# Side-chain changes in a nanobody against a DUF86 protein

The nanobody (VHH) covered a mostly helical surface of the DUF86 domain-containing protein from Candidatus Uhrbacteria, where hydrophobic side chains lay among acidic and basic ones.

Target sequence: MGNDQLYSDHIHEAIVNIKTFVAGMTYEQFMNDKKTYSAVLRELIVIGEAAKRLSEKFRQSHNTIPWHDVSGFRDKAVHDYAELNAAYIWETITRDLPLLERELGK

Starting binder sequence: EVQLVESGGGLVQTGDSLRLSCAASGSTDNIYSEAWFRQAPGKQRELVARVRLFNFIDYADFAKVRFTISRDTAKQTVYLQMSSLRPEDTAVYYCAVETSTGHYWGQGTQVTVSS

This is the structural model for those sequences.
């Protein structure tokens, strides 16, 4: 129960922010834009933190979303930092994020 | 509703490298995980490597050093690069995907490593 709408809104807002940050960019431009990379990474961490705070009831009503992966991104950023790079982040925001947005809006 | 076709298998010698490809078609816009599994004669199917949502990657212990999973989203293709192949890598290799609507498997491609 709790504040599911609040945390869901945080996820949606973070997705919108990411879209704004990368609007009109190519992969090559993103690879060379350290500021945008950092801003996107911050928003992905916000998504992970908000997902951790969603209730089990909310997660079960959206059970097509692999919530373990979504909520685990913050820990990945901390524990596997060396494995993060612009190429992986670009793929995450261009492939995985639209899927998350679509499934969350159901 | 997702069709998967593996290719790139064959007969190779110990120490060789081989790249497997898995082409996805159909309703591919809801795939959140791609994986390679393998099944050797007389053994159970086992995970080789998986790319999960947000690019979490899992490797089996035997694959961590020698195998690399990757994907090319523009071609809707996932790859398994195998190096330093050994006879114990002989198996049928299967591509699999997890989607919001189900799990889908390819037909498999045979890899045979001779000594």
């Amino acid at each position: 129960m709790g504040n599911d709408q609040l945390y869901s809104d945080h996820i949606h807002e973070a997705i919108v922010n990411i879209k704004t940050f990368v609007a009109g960019m190519t992969y090559e431009q993103f690879m060379n834009d350290k500021k945008t990379y950092s801003a996107v990474l911050r928003e992905l961490i916000v998504i992970g933190e908000a997902a951790k705070r969603l209730s089990e009831k909310f997660r079960q009503s959206h059970n097509t979303i692999p919530w373990h992966d979504v909520s685990g991104f913050r820990d990945k950023a901390v524990h596997d930092y060396a494995e993060l790079n612009a190429a992986y982040i670009w793929e995450t925001i261009t492939r995985d994020l639209p899927l998350l947005e679509r499934e969350l809006g159901k | 509703e997702v069709q998967l076709v593996e290719s790139g298998g064959g007969l190779v010698q110990t120490g060789d490298s081989l790249r497997l490809s898995c082409a996805a078609s159909g309703s591919t816009d809801n795939i959140y995980s791609e994986a390679w599994f393998r099944q050797a004669p007389g053994k159970q199917r086992e995970l080789v490597a998986r790319v999960r949502l947000f690019n979490f990657i899992d490797y089996a212990d035997f694959a961590k050093v020698r195998f690399t999973i990757s994907r090319d989203t523009a071609k809707q293709t996932v790859y398994l690069q195998m190096s330093s192949l050994r006879p114990e890598d002989t198996a049928v290799y299967y591509c699999a995907v997890e989607t919001s609507t189900g799990h889908y498997w390819g037909q498999g491609t045979q890899v045979t490593v001779s000594s």

All structures and outcomes here were computed, and none was measured. Numbering runs sequentially along each chain rather than by an antibody scheme. Each variant was made from, and compared with, the best design so far, called the reference.

## L53G + N55Y

Adding L53G + N55Y was predicted to make binding far weaker. In the binder's CDR2, Leu53 had rested against target Pro66, Asp69 and Asp96, while Asn55 had hydrogen-bonded to target Thr92 and the Tyr88 backbone. The variant could not be placed reliably, and this pair alone did not show which change was responsible.

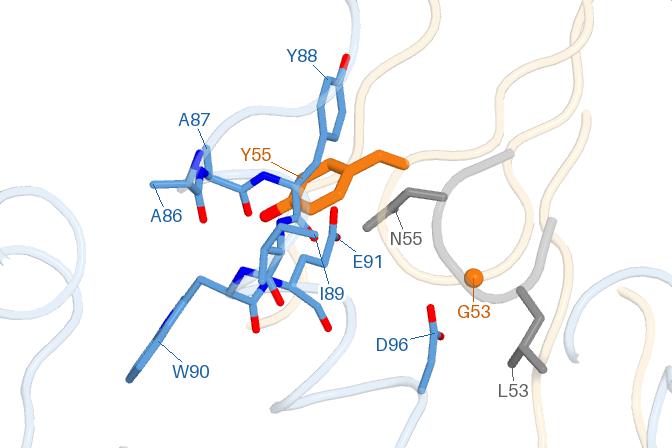
L53G + N55Y laid onto the earlier design's pose near target Tyr88, Glu91 and Asp96, with old side chains gray, new ones orange and target residues blue. These views use one predicted model apiece and draw its polar contacts as dashes; the description keeps to bonds found in a majority of the models.

## F54L

Swapped into the reference, F54L severely impaired predicted binding. Phe54 in CDR2 had packed against target Val70, Phe73, Thr92 and Asp96, with a backbone hydrogen bond to Asp96. No dependable pose emerged with leucine, which is also hydrophobic but may be too small to replace the ring.

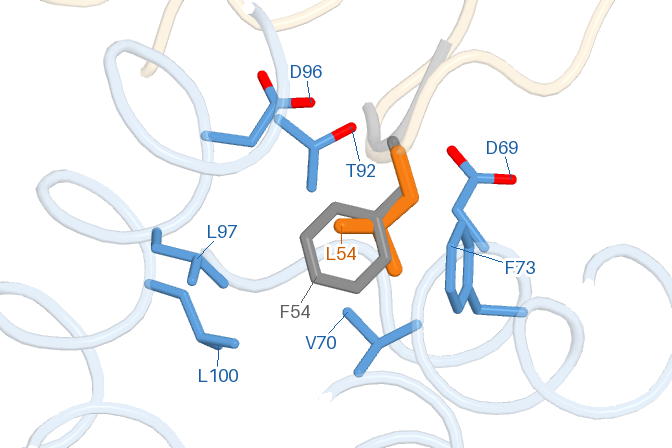
F54L among target Val70, Phe73, Thr92 and Asp96.

## Y32N + S100N

Variant Y32N + S100N showed a large loss in computed affinity. Tyr32 in CDR1 had lain against target Pro66 and Leu99, and Ser100 in CDR3 against target Thr64. The new pose was uncertain. Asparagine would plausibly cover a nonpolar patch poorly, but neither change was tested alone.

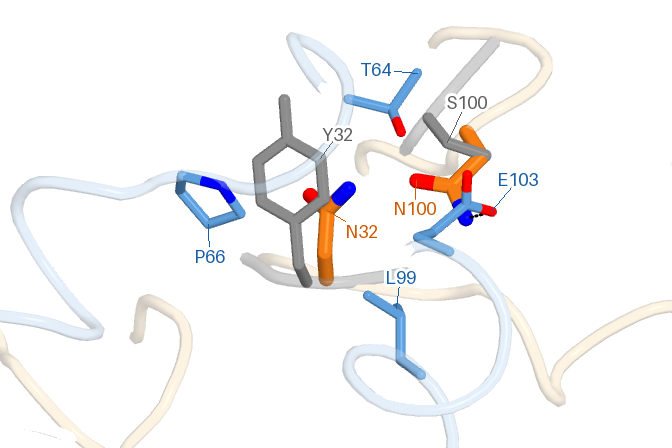
Y32N + S100N near target Thr64, Pro66 and Leu99.

## N55Y

For N55Y, predicted affinity was higher, and the variant became the reference. Binder residue 55 gave up its hydrogen bonds to target Tyr88 and Thr92 but now packed against Glu91 as well as Tyr88, suggesting that the broad ring repaid the loss. Binder Phe54 also reached target Leu97, while framework Arg71 lost its salt bridge to target Asp96. The result implicated L53G in the earlier paired loss.

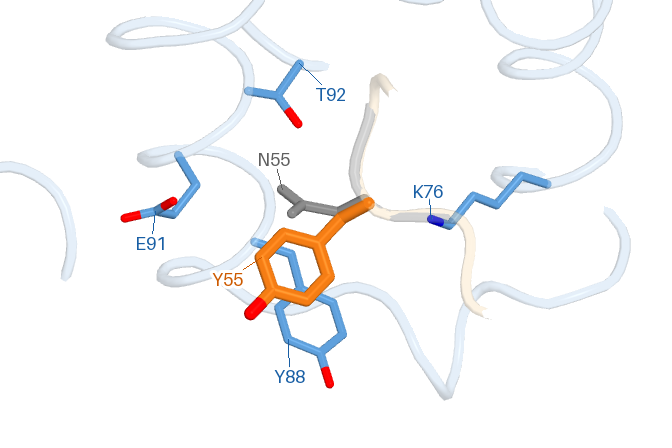
N55Y beside target Tyr88, Glu91 and Thr92.

## D29V + I31V

D29V + I31V was predicted to make the nanobody a looser binder than the reference. In CDR1, Asp29 had formed a backbone hydrogen bond to target Arg102, whereas Val29 held no lasting contact. Binder Ile31 had only grazed target Arg95 and Leu99. Val31 made a backbone hydrogen bond to Arg95, which apparently did not compensate.

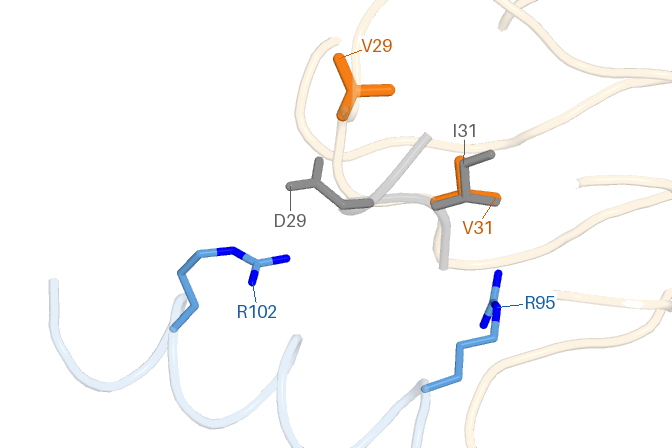
D29V + I31V with target Arg95 and Arg102.

## F54I

Adding F54I was expected to weaken binding greatly. The binder's ring had occupied the site lined by target Val70, Phe73 and Leu97, and isoleucine yielded no trustworthy pose. Together with F54L, this suggested that the site needed the size or flat shape of phenylalanine, beyond hydrophobicity alone.

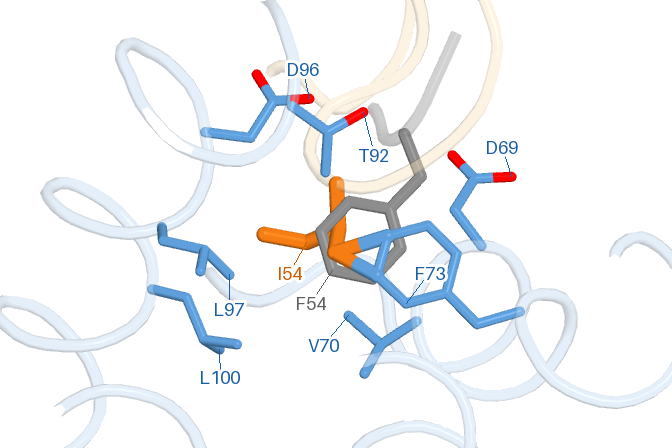
F54I among target Val70, Phe73 and Leu97.

## N30V + I31V

Introduced into the reference, N30V + I31V sharply reduced modelled binding and left the pose unresolved. Binder Asn30 had merely brushed target Leu99 and Arg102, and binder Ile31 had been similarly peripheral at Arg95 and Leu99. Such light contacts did not explain so large a loss.

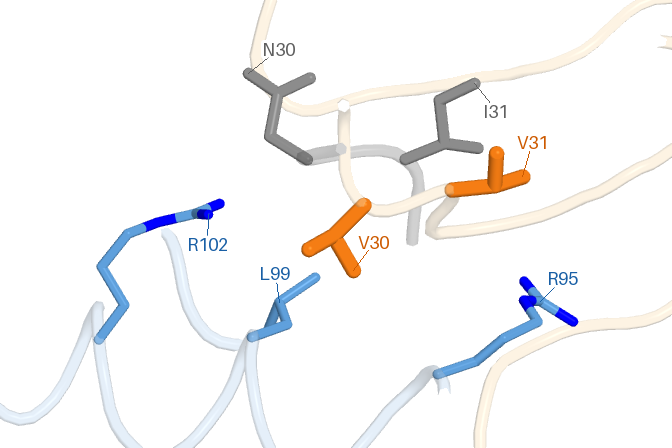
N30V + I31V near target Arg95, Leu99 and Arg102.

## S100Y

Variant S100Y showed essentially no change in predicted affinity and was not kept. Binder Tyr100 retained serine's contact with target Thr64 and extended to Leu99 and Glu103. Target Arg102 meanwhile exchanged its hydrogen bond with the binder's Asp29 backbone for one with Asn30. The wider coverage brought no evident benefit.

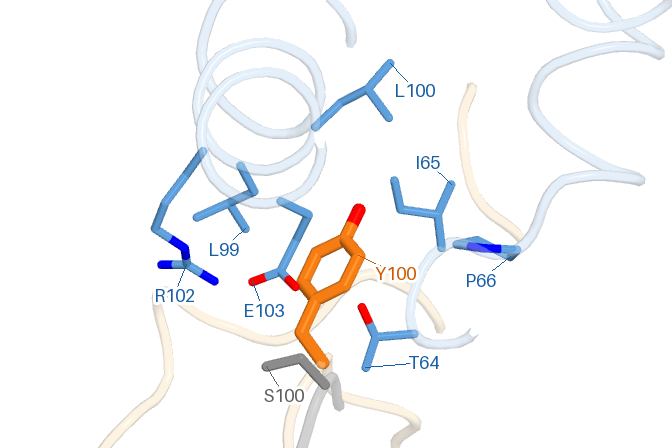
S100Y beside target Thr64, Leu99 and Glu103.

## R52Y

For R52Y, computed affinity was far lower. Arg52 in CDR2 had packed against target Asp69 and formed a salt bridge with it. The variant had no reliable placement, plausibly because a neutral ring could not replace that charge pairing.

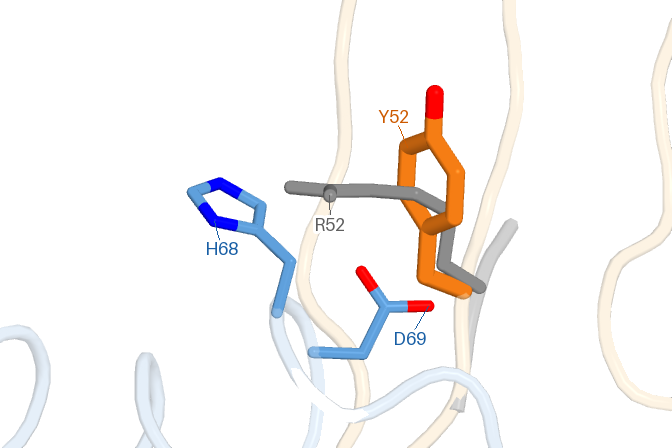
R52Y next to target His68 and Asp69.

## Y55D

Y55D made the nanobody a much looser binder in the prediction, with no convincing pose. Binder Tyr55 had leaned on target Tyr88 and Glu91. Aspartate removed that aromatic surface and would bring a negative charge near Glu91, and either effect could have contributed.

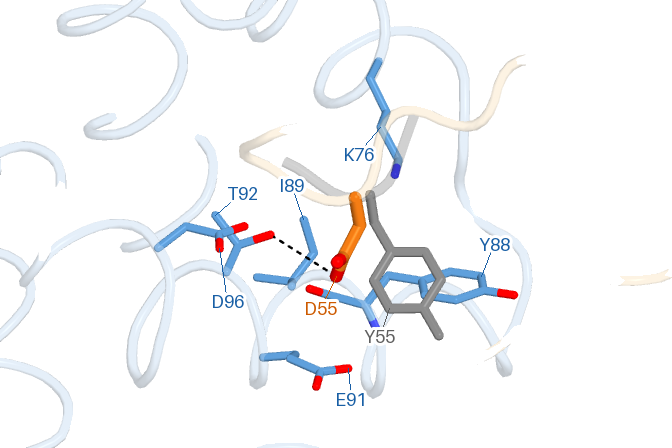
Y55D near target Tyr88, Glu91 and Asp96.

## E34G

Adding E34G was predicted to weaken binding. Glu34 in CDR1 had formed a salt bridge with target Arg95, whereas glycine made no persistent contact. New salt bridges, from binder Asp29 to target Arg102 and binder Arg71 to target Asp96, seemed insufficient to offset the missing acid or glycine's added flexibility.

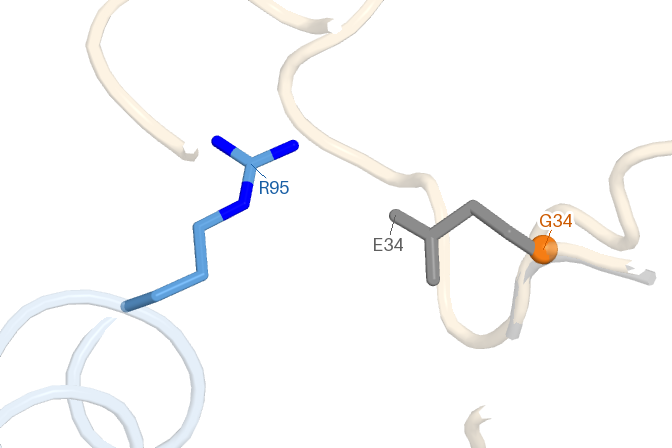
E34G beside target Arg95.

## D29A + E34D

Swapped into the reference, D29A + E34D boosted predicted binding, and both changes were carried forward. Binder Ala29 kept the backbone hydrogen bond to target Arg102, which thus needed no acidic side chain, and the shorter Asp34 kept the salt bridge to target Arg95.

Binder Ile31 and Ile57 gained packing against target Arg95 and Tyr88, respectively, and binder Arg71 hydrogen-bonded to the target's Glu91 backbone. Binder Phe54 lost contact with target Leu97. A subtle resettling may explain the gain, which could not be assigned to either change.

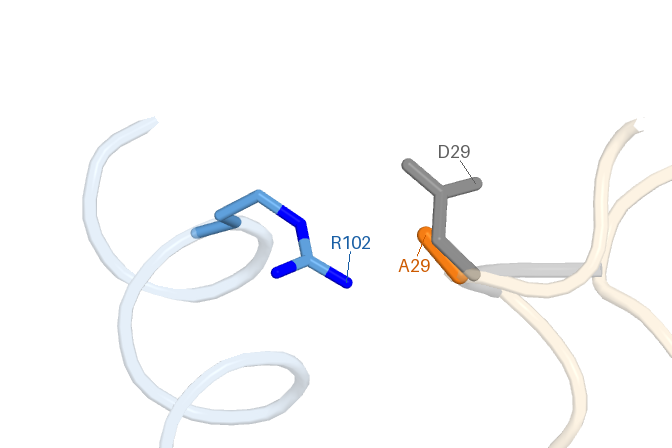
D29A beside target Arg102.

## Y55D + S100F

Variant Y55D + S100F suffered a large loss in modelled affinity and could not be positioned with confidence. Binder Tyr55 had packed against target Tyr88 and Glu91, with a backbone hydrogen bond to Lys76, while binder Ser100 had touched target Thr64. Y55D had been damaging alone and probably sufficed here, leaving the effect of S100F unknown.

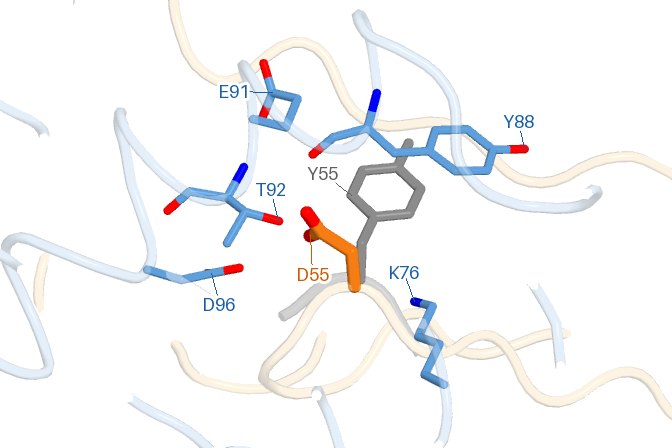
Y55D laid onto the earlier design's pose near target Lys76, Tyr88 and Glu91.

## R52V + F56T

For R52V + F56T, predicted affinity was much lower. Binder Val52 touched target Pro66 and Asp69 but lacked arginine's salt bridge. Binder Phe56 had spanned target Asp69, Gly72, Phe73 and Lys76; Thr56 hydrogen-bonded to Asp69 and Lys76 but packed only against Asp69. Neighbouring contacts also shifted, with gains at target Leu97 and Leu99 and losses at Asp69, Tyr88 and Glu91. Both the lost charge and the lost ring may have mattered.

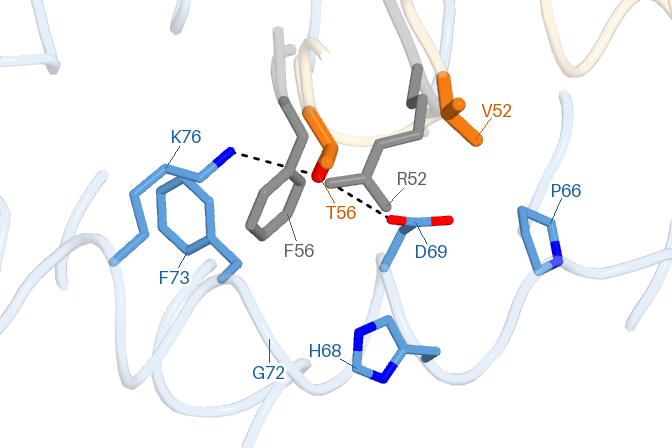
R52V + F56T near target Pro66, Asp69, Phe73 and Lys76.

## Y55P

Y55P was expected to give a far looser binder than the reference, and no credible pose emerged. Proline removed the binder's aromatic contact with target Tyr88 and Glu91. It may also have distorted the CDR2 backbone that had hydrogen-bonded to target Lys76.

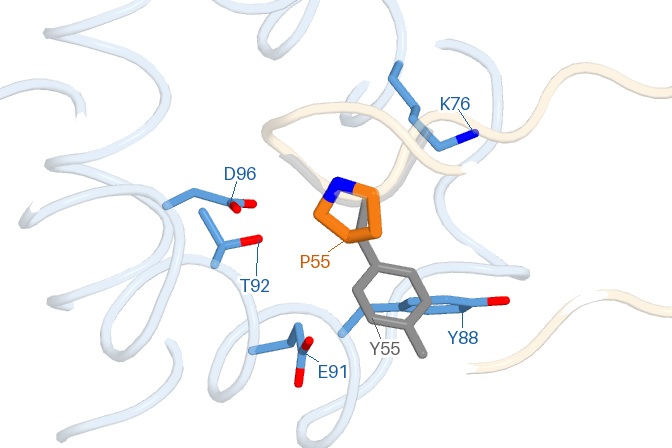
Y55P near target Lys76, Tyr88 and Glu91.

## N30D

Adding N30D was predicted to tighten binding, and the change was kept. Binder Asn30 had only skimmed target Leu99, Arg102 and Glu103. The similarly sized aspartate formed a salt bridge with Arg102, and binder Ile31 gained a backbone hydrogen bond to target Arg95. These gains apparently outweighed any repulsion from nearby target Glu103.

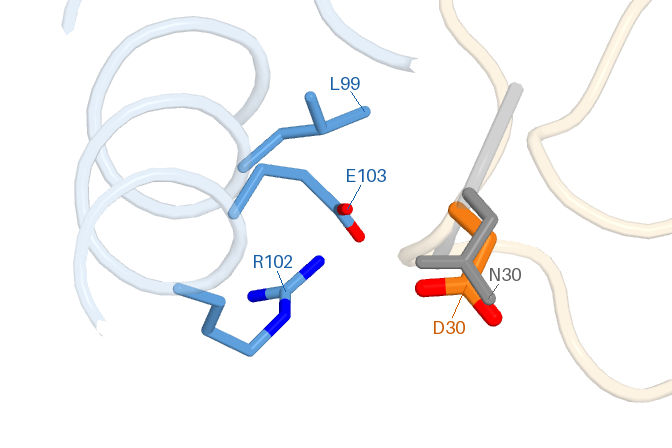
N30D beside target Leu99, Arg102 and Glu103.

## D29A + N30D + E34D + N55Y

The best design overall carried these four changes. Its interface was modelled with confidence, and its predicted binding was far better than that of the starting nanobody.

Final binder sequence: EVQLVESGGGLVQTGDSLRLSCAASGSTADIYSDAWFRQAPGKQRELVARVRLFYFIDYADFAKVRFTISRDTAKQTVYLQMSSLRPEDTAVYYCAVETSTGHYWGQGTQVTVSS

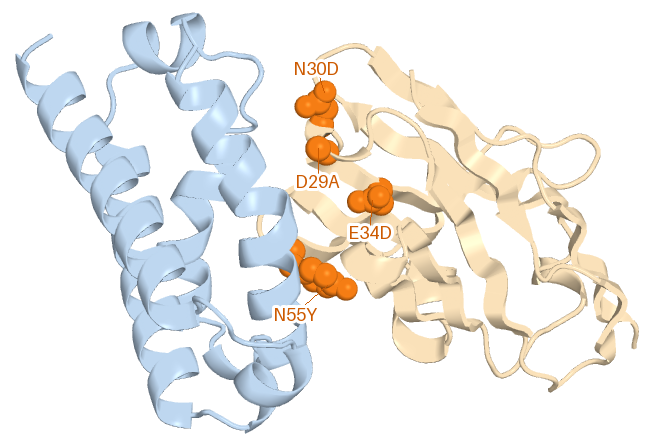
The whole final complex, with the target pale blue, the binder pale orange and side chains differing from the start as orange spheres.

## What the predictions favored

The predictions favored a hydrophobic, largely aromatic CDR2: Leu53 against target Pro66, Phe54 in the site around target Val70 and Phe73, and Tyr55 against target Tyr88 and Glu91. Binder Phe56 and Tyr32 probably contributed too, although each was changed only in a pair.

Around this core they favored complementary charges, with binder Arg52 facing target Asp69 and acids at binder positions 30 and 34 facing target Arg102 and Arg95, respectively. Binder position 29 made its contact through the backbone, for which alanine sufficed, and tyrosine at position 100 offered no clear advantage.

The changes to avoid, by these predictions, were leucine or isoleucine at binder position 54, aspartate or proline at 55, loss of charge at 34 or 52, and probably glycine at 53. Paired valine changes within positions 29 to 31 were also disfavored.